# Interface replacements in a minibinder against an Enterococcus glycosyl transferase

The target is the glycosyl transferase family 28 C-terminal domain-containing protein from Enterococcus.

Target sequence: MIFITVGTHEQQFNRLLKKIDEISASMPDVEFFVQTGYSDYKLKNCNYRKFLNYKEMNEFIENADLIITHGGPSSFFSVLLKNKPLIVVPRKFEYGEHVNNHQLEFLKNINDKGYNIEFIENLDYLEEKITKNTSSKIFKSNHKIFIANFRKEVESLL

Starting binder and first template: QRRLSRSEARILRQLLKIFEDIERKNPLPEDIIEPMEALGSLIGSKRVSDFFDDLFDKFVEAAIDGDREKFRKLIDQIRKALERYR

Modelled complex:
């Protein structure tokens, strides 16, 4: 199962929902579940809910083989802390998806620090990224760097 | 700014104590995520969830950045919101 979450921002994220619906149609043997939030595009090929509480969110993340999140740090760090495969799609101002481009800028900044979080801006590459993450045994580059940095910070407190 | 509901104020009082303790100990992103997940059923309504998602994102960013002043400012915003609730 692939779990997609667009967060709870009031701005539409239909660019991502439409792309997921297209990909789901081309991958009929793969289950997709979408948390749609305030976005109003009507999914035709995916199961969905508008809103999940944090307990339900955690259950979907734990049961998923791949998670696709928006660029909210509490959402994507929840996935990283569970050692799950992750693709981040930041909301962008130019598409009316957010009040600014903070999600993208934050991702770039932390990747410069070595977190190596896989994110995409151009959704034409999303299907390729999904296929690579679901057919390959190599889900580990960003998780290794994140876990090392995280463990170092914990050990410095001891 | 908008006035807190009774439910929001109750949850924020619990979070305030947790975040004040975390701030003293050099916050890590997991320090924010763990209480977020533990309070999951209490943060279950659409309105409460919308509010807390933005709040948790800001705290996680401050922790990742190691920006203790920003973390402290977020705590002060919670205190001010609770003062206005009364």
């Amino acid at each position: 199962m692939i779990f997609i979450t667009v967060g709870t921002h009031e701005q539409q994220f239909n660019r991502l929902l439409k792309k997921i619906d297209e990909i789901s149609a081309s991958m009929p043997d793969v289950e997709f579940f979408v948390q749609t939030g305030y976005s109003d595009y009507k999914l035709k090929n995916c199961n969905y809910r508008k809103f999940l509480n944090y307990k339900e969110m955690n259950e979907f993340i734990e049961n998923a083989d791949l998670i696709i999140t928006h660029g909210g740090p509490s959402s994507f760090f929840s996935v990283l802390l569970k050692n799950k495969p992750l693709i981040v799609v930041p909301r962008k101002f130019e598409y009316g998806e957010h009040v600014n481009n903070h999600q993208l800028e934050f991702l770039k900044n932390i990747n410069d620090k070595g977190y190596n979080i896989e994110f995409i801006e151009n959704l034409d590459y999303l299907e390729e990224k999904i296929t690579k993450n679901t057919s390959s045994k190599i889900f580990k580059s960003n998780h290794k760097i994140f876990i090392a940095n995280f463990r170092k910070e914990v050990e410095s407190l001891l | 700014q908008r006035r807190l509901s009774r439910s929001e104020a109750r949850i924020l009082r619990q979070l305030l104590k947790i975040f004040e303790d975390i701030e003293r100990k050099n916050p890590l992103p997991e320090d924010i995520i763990e209480p977020m997940e533990a309070l999951g059923s209490l943060i279950g309504s659409k309105r409460v969830s919308d509010f807390f998602d933005d709040l948790f994102d800001k705290f996680v960013e401050a922790a990742i950045d190691g920006d203790r002043e920003k973390f402290r400012k977020l705590i002060d915003q919670i205190r001010k919101a609770l003062e206005r609730y009364r």

All structures and binding effects below are predicted by computation, not measured.

## 1. Ile33Leu + Glu34Asp

Ile33Leu + Glu34Asp, in helix 2, is computed to be unfavorable and is dropped. Leu33 keeps isoleucine's contacts with target Ser74 and Leu81 and adds Phe77, while position 34 has no stable contact either way. Binder Asp50 also gains a hydrogen bond to target Thr8, so the contacts don't explain the decline.

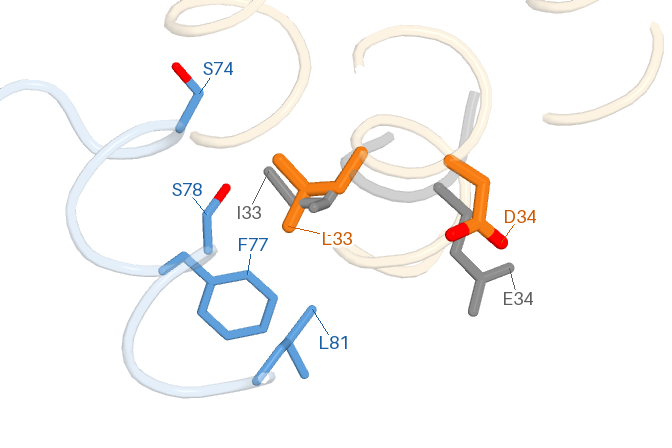
Ile33Leu + Glu34Asp, with old side chains gray, new ones orange, and target Ser74, Phe77, Ser78 and Leu81 blue. Throughout, dashed lines are the polar contacts of just the one model drawn; some don't hold up in repeat predictions, and the text doesn't count them.

## 2. Pro29Arg

With Pro29Arg, computed binding goes down sharply, so the template stays. Pro29, in helix 2, rests against target Phe77, whereas the arginine design has no reliable placement. A long, charged side chain is probably a poor substitute for a compact nonpolar ring on this aromatic surface.

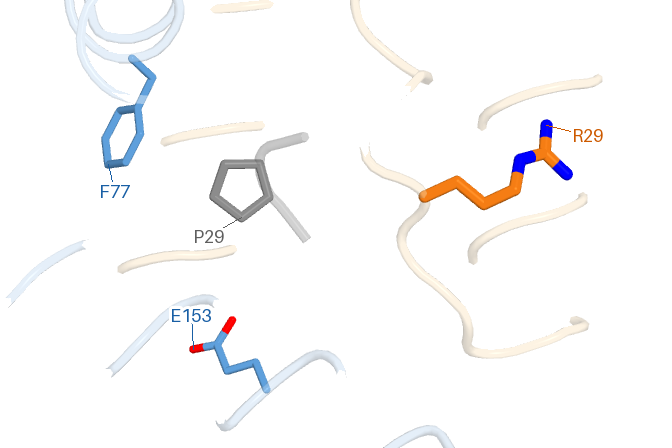
Pro29Arg overlaid on the template's pose, with target Phe77 and Glu153.

## 3. Asp50Gln

Asp50Gln is predicted to be helpful and enters the template. This helix 3 residue trades a hydrogen bond to target Tyr38 for packing against Thr8. Elsewhere, binder Ile33 gains target Ser78, and binder Val60 loses target Phe77. A longer, neutral side chain may suit the target's Thr8 loop, which also carries the acidic Glu10.

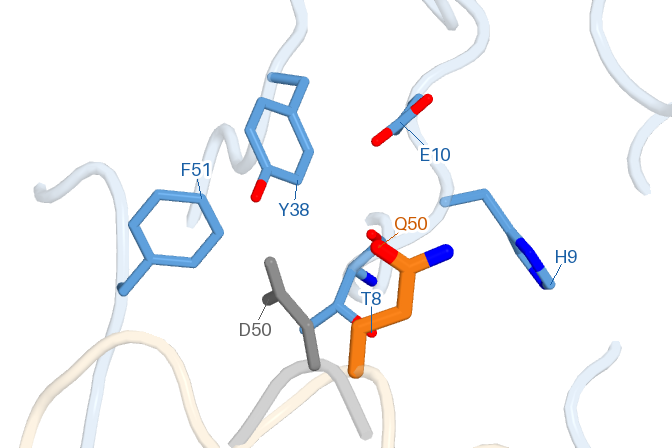
Asp50Gln with target Thr8, Glu10 and Tyr38.

## 4. Ile33Ala + Phe56Met

Ile33Ala + Phe56Met is computed to be very unfavorable, and neither is kept. Ile33 covers target Ser74, Ser78 and Leu81, but alanine only grazes Leu81. In helix 3, Phe56 lies against target Tyr54, while methionine just brushes Ser74. Binder Pro29, Glu30 and Met36 lose packing too. Reduced nonpolar contact is the likely cause, though either replacement could be responsible.

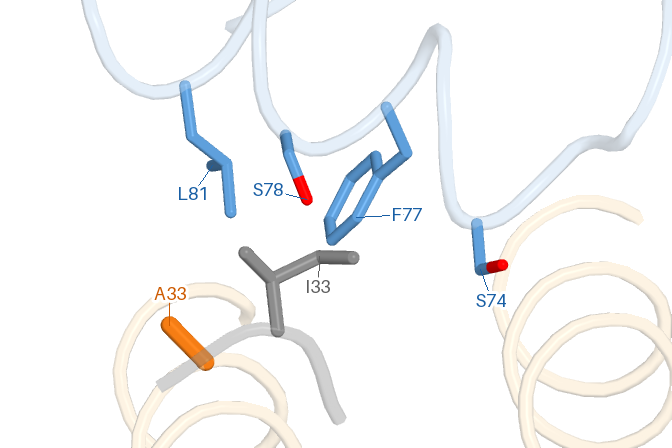
Ile33Ala with target Ser74, Ser78 and Leu81.

## 5. Glu30Ala + Phe51Tyr

Computed binding goes up with Glu30Ala + Phe51Tyr, and both carry forward. Ala30, in helix 2, still touches target Leu81 but gives up glutamate's salt bridge to Arg151, which appears dispensable. Binder position 51, in helix 3, has no persistent target contact before or after. Nothing in these contacts accounts for the gain.

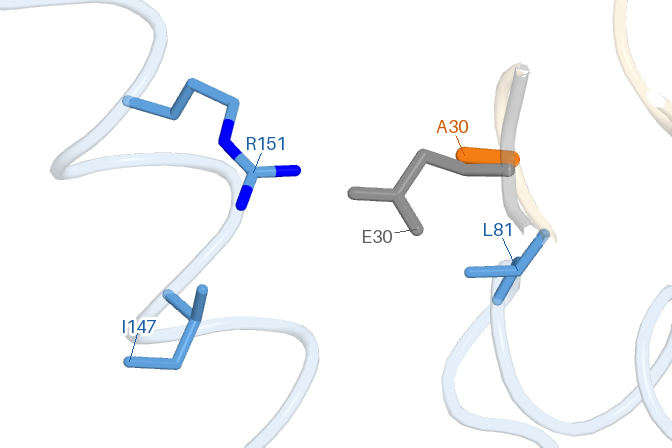
Glu30Ala with target Leu81, Ile147 and Arg151.

## 6. Lys46Glu

Lys46Glu is predicted to be very harmful and is discarded. Lys46, in helix 3, leans on target Phe51, whereas glutamate only skims Asn53 and Tyr54. The binder shifts, picking up target Phe150 and Ile110 while its own Ala30, Ile33 and Met36 lose contacts. Lysine's longer hydrocarbon stem, its positive charge, or both may help hold the original orientation.

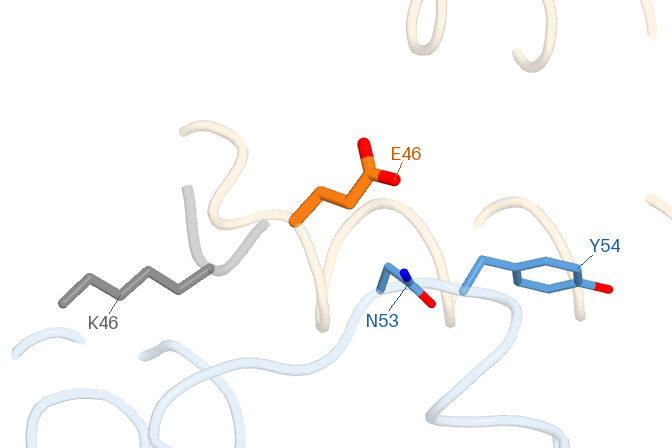
Lys46Glu with target Asn53 and Tyr54, the template overlaid on the new pose.

## 7. Asp53Tyr + Asp57Phe

For Asp53Tyr + Asp57Phe, computed binding goes far down, leaving the template unchanged. In helix 3, Asp53 hydrogen-bonds to target Thr8 and Tyr54. Asp57 sits against target Gly72 and Pro73 and bonds to both the backbone and side chain of Ser74. The new design cannot be placed with confidence, plausibly because bulky rings cannot reproduce this close polar network.

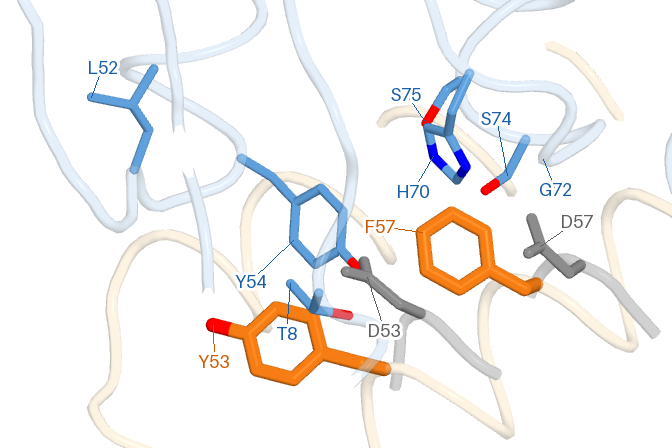
Asp53Tyr + Asp57Phe overlaid on the template's pose, with target Thr8, Tyr54, Gly72 and Ser74.

## 8. Pro29Lys + Phe56Val

Pro29Lys + Phe56Val is computed to be strongly unfavorable and is set aside. Pro29 and Phe56 meet target Phe77 and Tyr54 respectively, and no dependable pose emerges without them. This echoes the added charge in design 2 and the lost ring in design 4, although the two effects cannot be separated here.

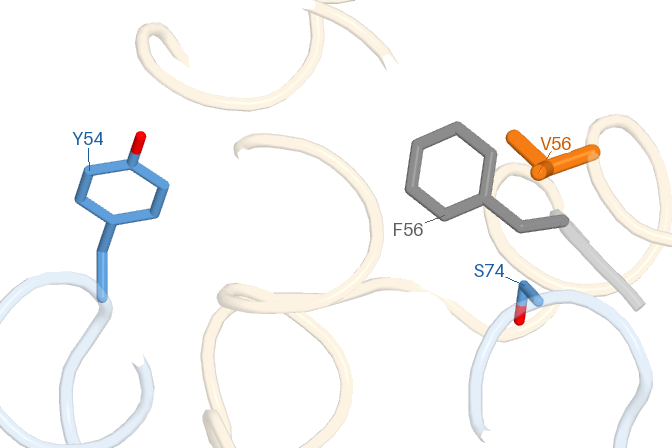
Phe56Val with target Tyr54 and Ser74.

## 9. Ile33Val + Glu61Ile

Ile33Val + Glu61Ile is predicted to be highly harmful, so the template stands. Val33 retains target Ser78 and Leu81 but loses Ser74. Ile61, in helix 3, retains target Pro73 and Phe106 but loses glutamate's packing and hydrogen bond with His102. The binder moves: its Glu37 gains a bond to target Ser78, while its Phe56 and Ile64 leave target Tyr54 and Tyr115. Either replacement could drive this.

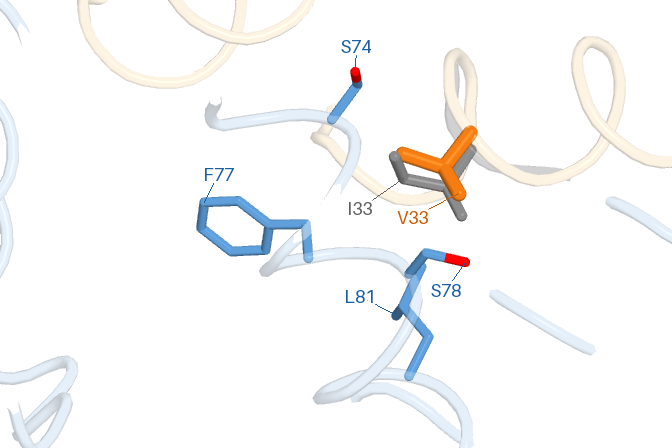
Ile33Val with target Ser74, Ser78 and Leu81, the template overlaid on the new pose.

## 10. Asp53Tyr + Ile64Gln

Computed binding goes down steeply with Asp53Tyr + Ile64Gln, and both are dropped. Ile64, in helix 3, nestles among target Phe77, Phe106 and Tyr115, where a polar amide probably fits poorly. Tyrosine may also disrupt Asp53's bonds to target Thr8 and Tyr54, but the new pose is too uncertain to tell.

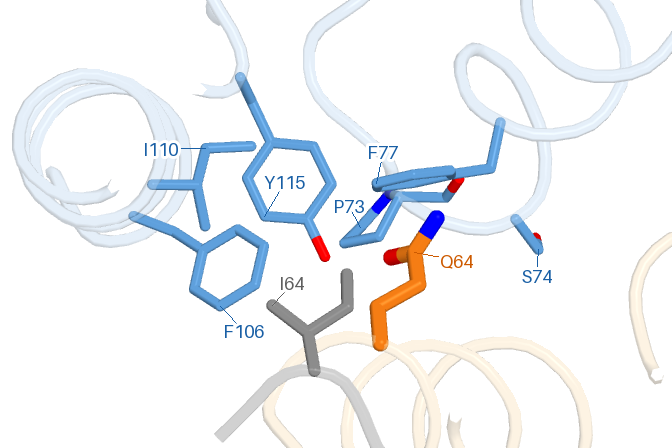
Ile64Gln overlaid on the template's pose, with target Phe77, Phe106 and Tyr115.

## 11. Ile33Phe

Ile33Phe is computed to be very unfavorable and is not kept. Isoleucine fits against target Ser74, Ser78 and Leu81, while phenylalanine yields no trustworthy complex. Together with the leucine, alanine and valine designs, each of which carries a second replacement, this suggests that shape matters here beyond hydrophobicity.

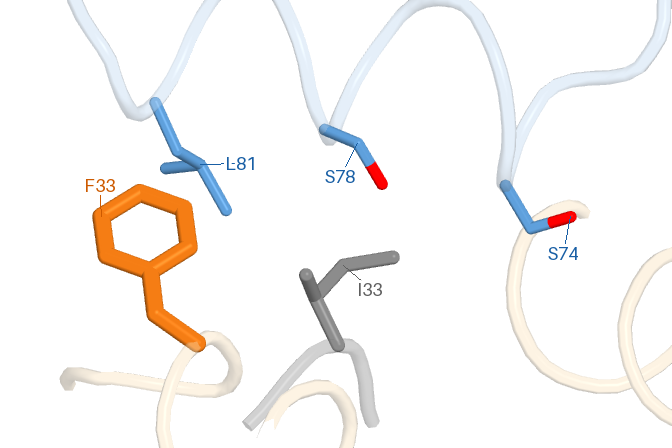
Ile33Phe overlaid on the template's pose, with target Ser74, Ser78 and Leu81.

## 12. Asp53Pro

Asp53Pro is predicted to be severely harmful, so aspartate stays. Asp53 bonds to target Thr8 and Tyr54 through its side chain, and to Tyr54 through its backbone as well. Proline lacks the carboxylate and tends to distort helices, either of which could explain why this design finds no convincing pose.

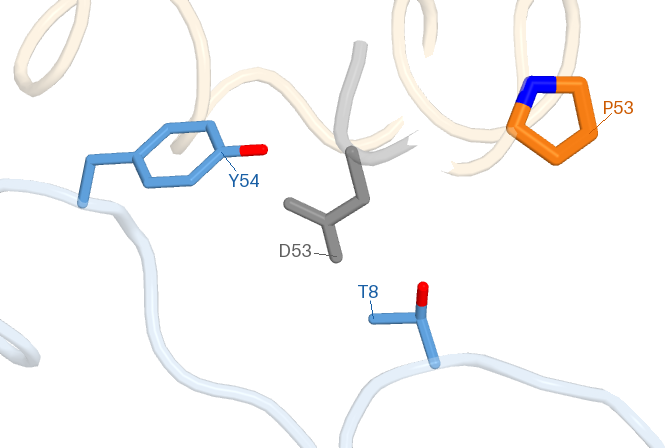
Asp53Pro overlaid on the template's pose, with target Thr8 and Tyr54.

## 13. Ser49Leu

With Ser49Leu, computed binding goes up, and this design becomes the template. Serine, in helix 3, hardly reaches target Thr8, Leu52 and Tyr54, whereas leucine settles against Leu52 and Tyr54. The larger nonpolar side chain likely fills space that serine leaves open.

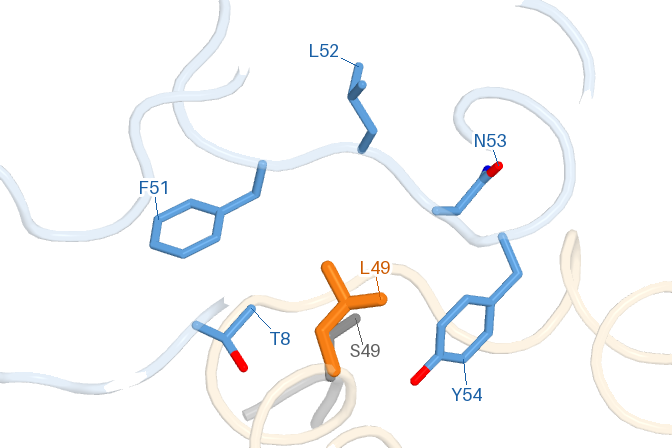
Ser49Leu with target Thr8, Leu52 and Tyr54.

## 14. Gly40Ala + Glu61Asp

Gly40Ala + Glu61Asp is computed to be strongly unfavorable and is discarded. Gly40, in a binder loop, makes a backbone-to-backbone hydrogen bond with target Tyr54, and Glu61 bonds to target His102. The new placement is unresolved. Alanine may strain the loop, or the shorter aspartate may fall short of the histidine.

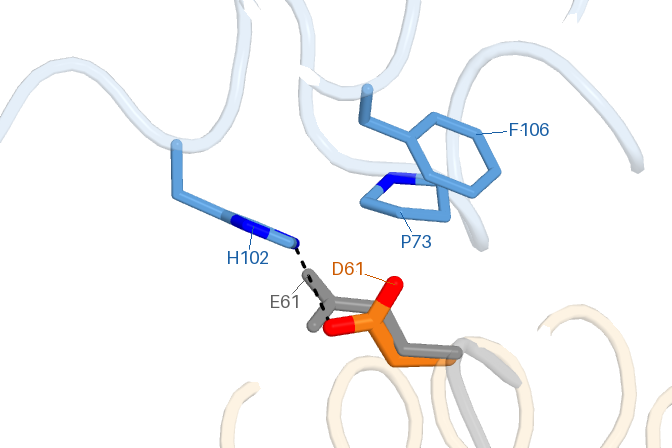
Glu61Asp with target Pro73, His102 and Phe106.

## 15. Ser41Asp + Ile64Val

Ser41Asp + Ile64Val is predicted to be helpful, and both join the template. Loop residue Ser41 lies against target Lys55, while aspartate only lightly touches Asn53 and Lys55. Val64 keeps target Phe77, Phe106 and Tyr115 and adds Ile110. The gain could reflect a better nonpolar fit or attraction to the lysine, but neither replacement is tested alone.

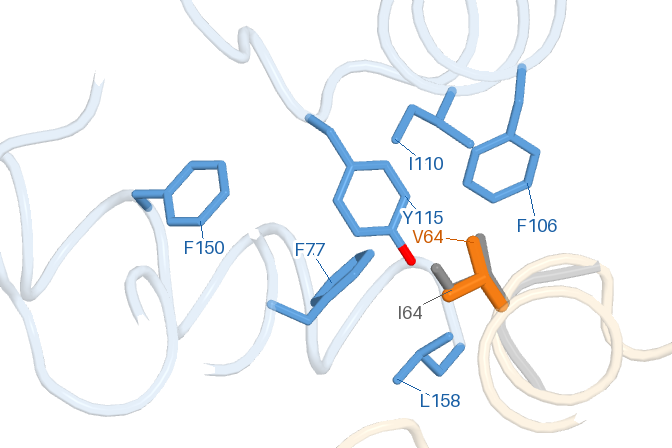
Ile64Val with target Phe77, Phe106, Ile110 and Tyr115.

## 16. Gln50Asn + Asp53Thr

Computed binding goes down with Gln50Asn + Asp53Thr, so neither is adopted. Gln50 hydrogen-bonds to the backbone of target Thr8, whereas asparagine bonds to its side chain. Thr53 preserves the bonds to target Tyr54 but loses Thr8. The binder shifts, bringing its Met36 onto target Ser74. A looser hold on the target's Thr8 loop may be the cause.

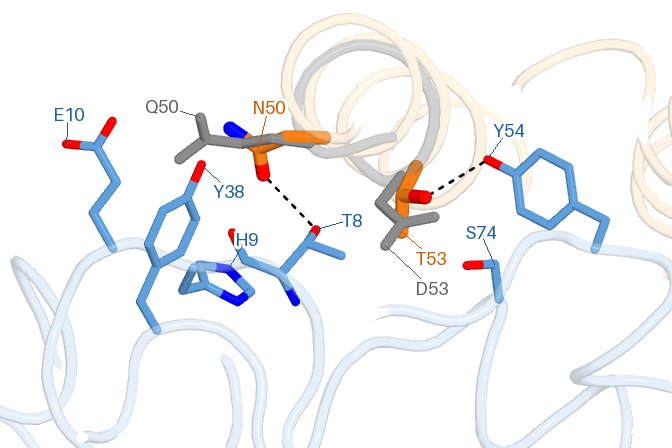
Gln50Asn + Asp53Thr with target Thr8, Tyr54 and Ser74.

## 17. Phe56Ala

Phe56Ala is computed to be unfavorable, and phenylalanine stays. Alanine loses the ring's contact with target Tyr54 and scarcely reaches Ser74. Binder Gly40 and Asp53 also lose their backbone bonds to target Tyr54, and binder Ile33 leaves target Ser74, although binder Glu37 gains a bond to target Ser78. The ring probably helps seat the tyrosine among its other partners.

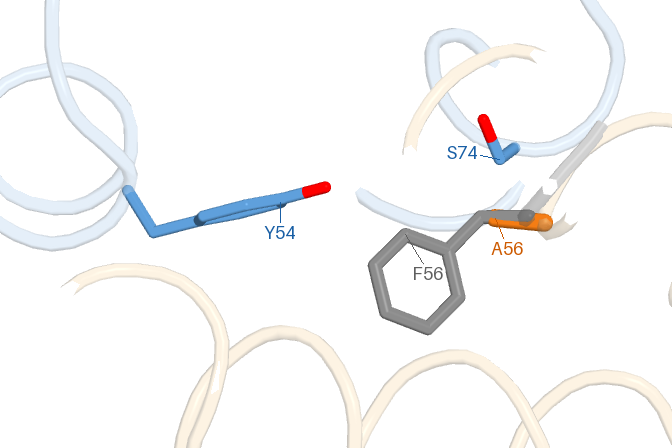
Phe56Ala with target Tyr54 and Ser74.

## What this target wants from a binder

The best is design 15, carrying Glu30Ala + Ser41Asp + Ser49Leu + Asp50Gln + Phe51Tyr + Ile64Val. Its computed binding is far better than the starting binder's, and its interface is modelled with confidence.

Final sequence: QRRLSRSEARILRQLLKIFEDIERKNPLPADIIEPMEALGDLIGSKRVLQYFDDLFDKFVEAAVDGDREKFRKLIDQIRKALERYR

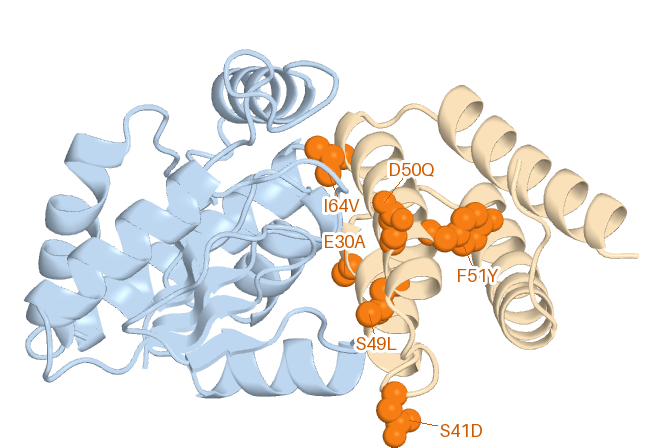
The final complex, with the target pale blue, the binder pale orange, and side chains that differ from the start as orange spheres.

The predictions favor surrounding target Tyr54 with nonpolar side chains, notably binder Leu49 and Phe56, alongside Met36, Leu39, Ile43 and Phe52. On the target helix bearing Phe77 and Leu81, they favor compact binder residues at 29 and 30 and isoleucine at 33. A small branched hydrophobe at binder position 64 suits the target's aromatic patch around Phe106.

The favored polar pairs, binder first, are Gln50 with Thr8, Asp53 with Thr8 and Tyr54, Asp57 with Ser74, and Glu61 with His102, plus the backbone bonds of binder Gly40. Binder Glu37 and Asp65 form salt bridges to target Lys82 and Lys113, though neither is varied.

On the binder, the predictions argue against long positive side chains at 29, phenylalanine at 33, charge reversal at 46, proline at 53 and losing the ring at 56. They also disfavor aromatics at 53 and 57, glutamine at 64, and replacing Gly40 or Glu61, but that evidence comes only from paired replacements.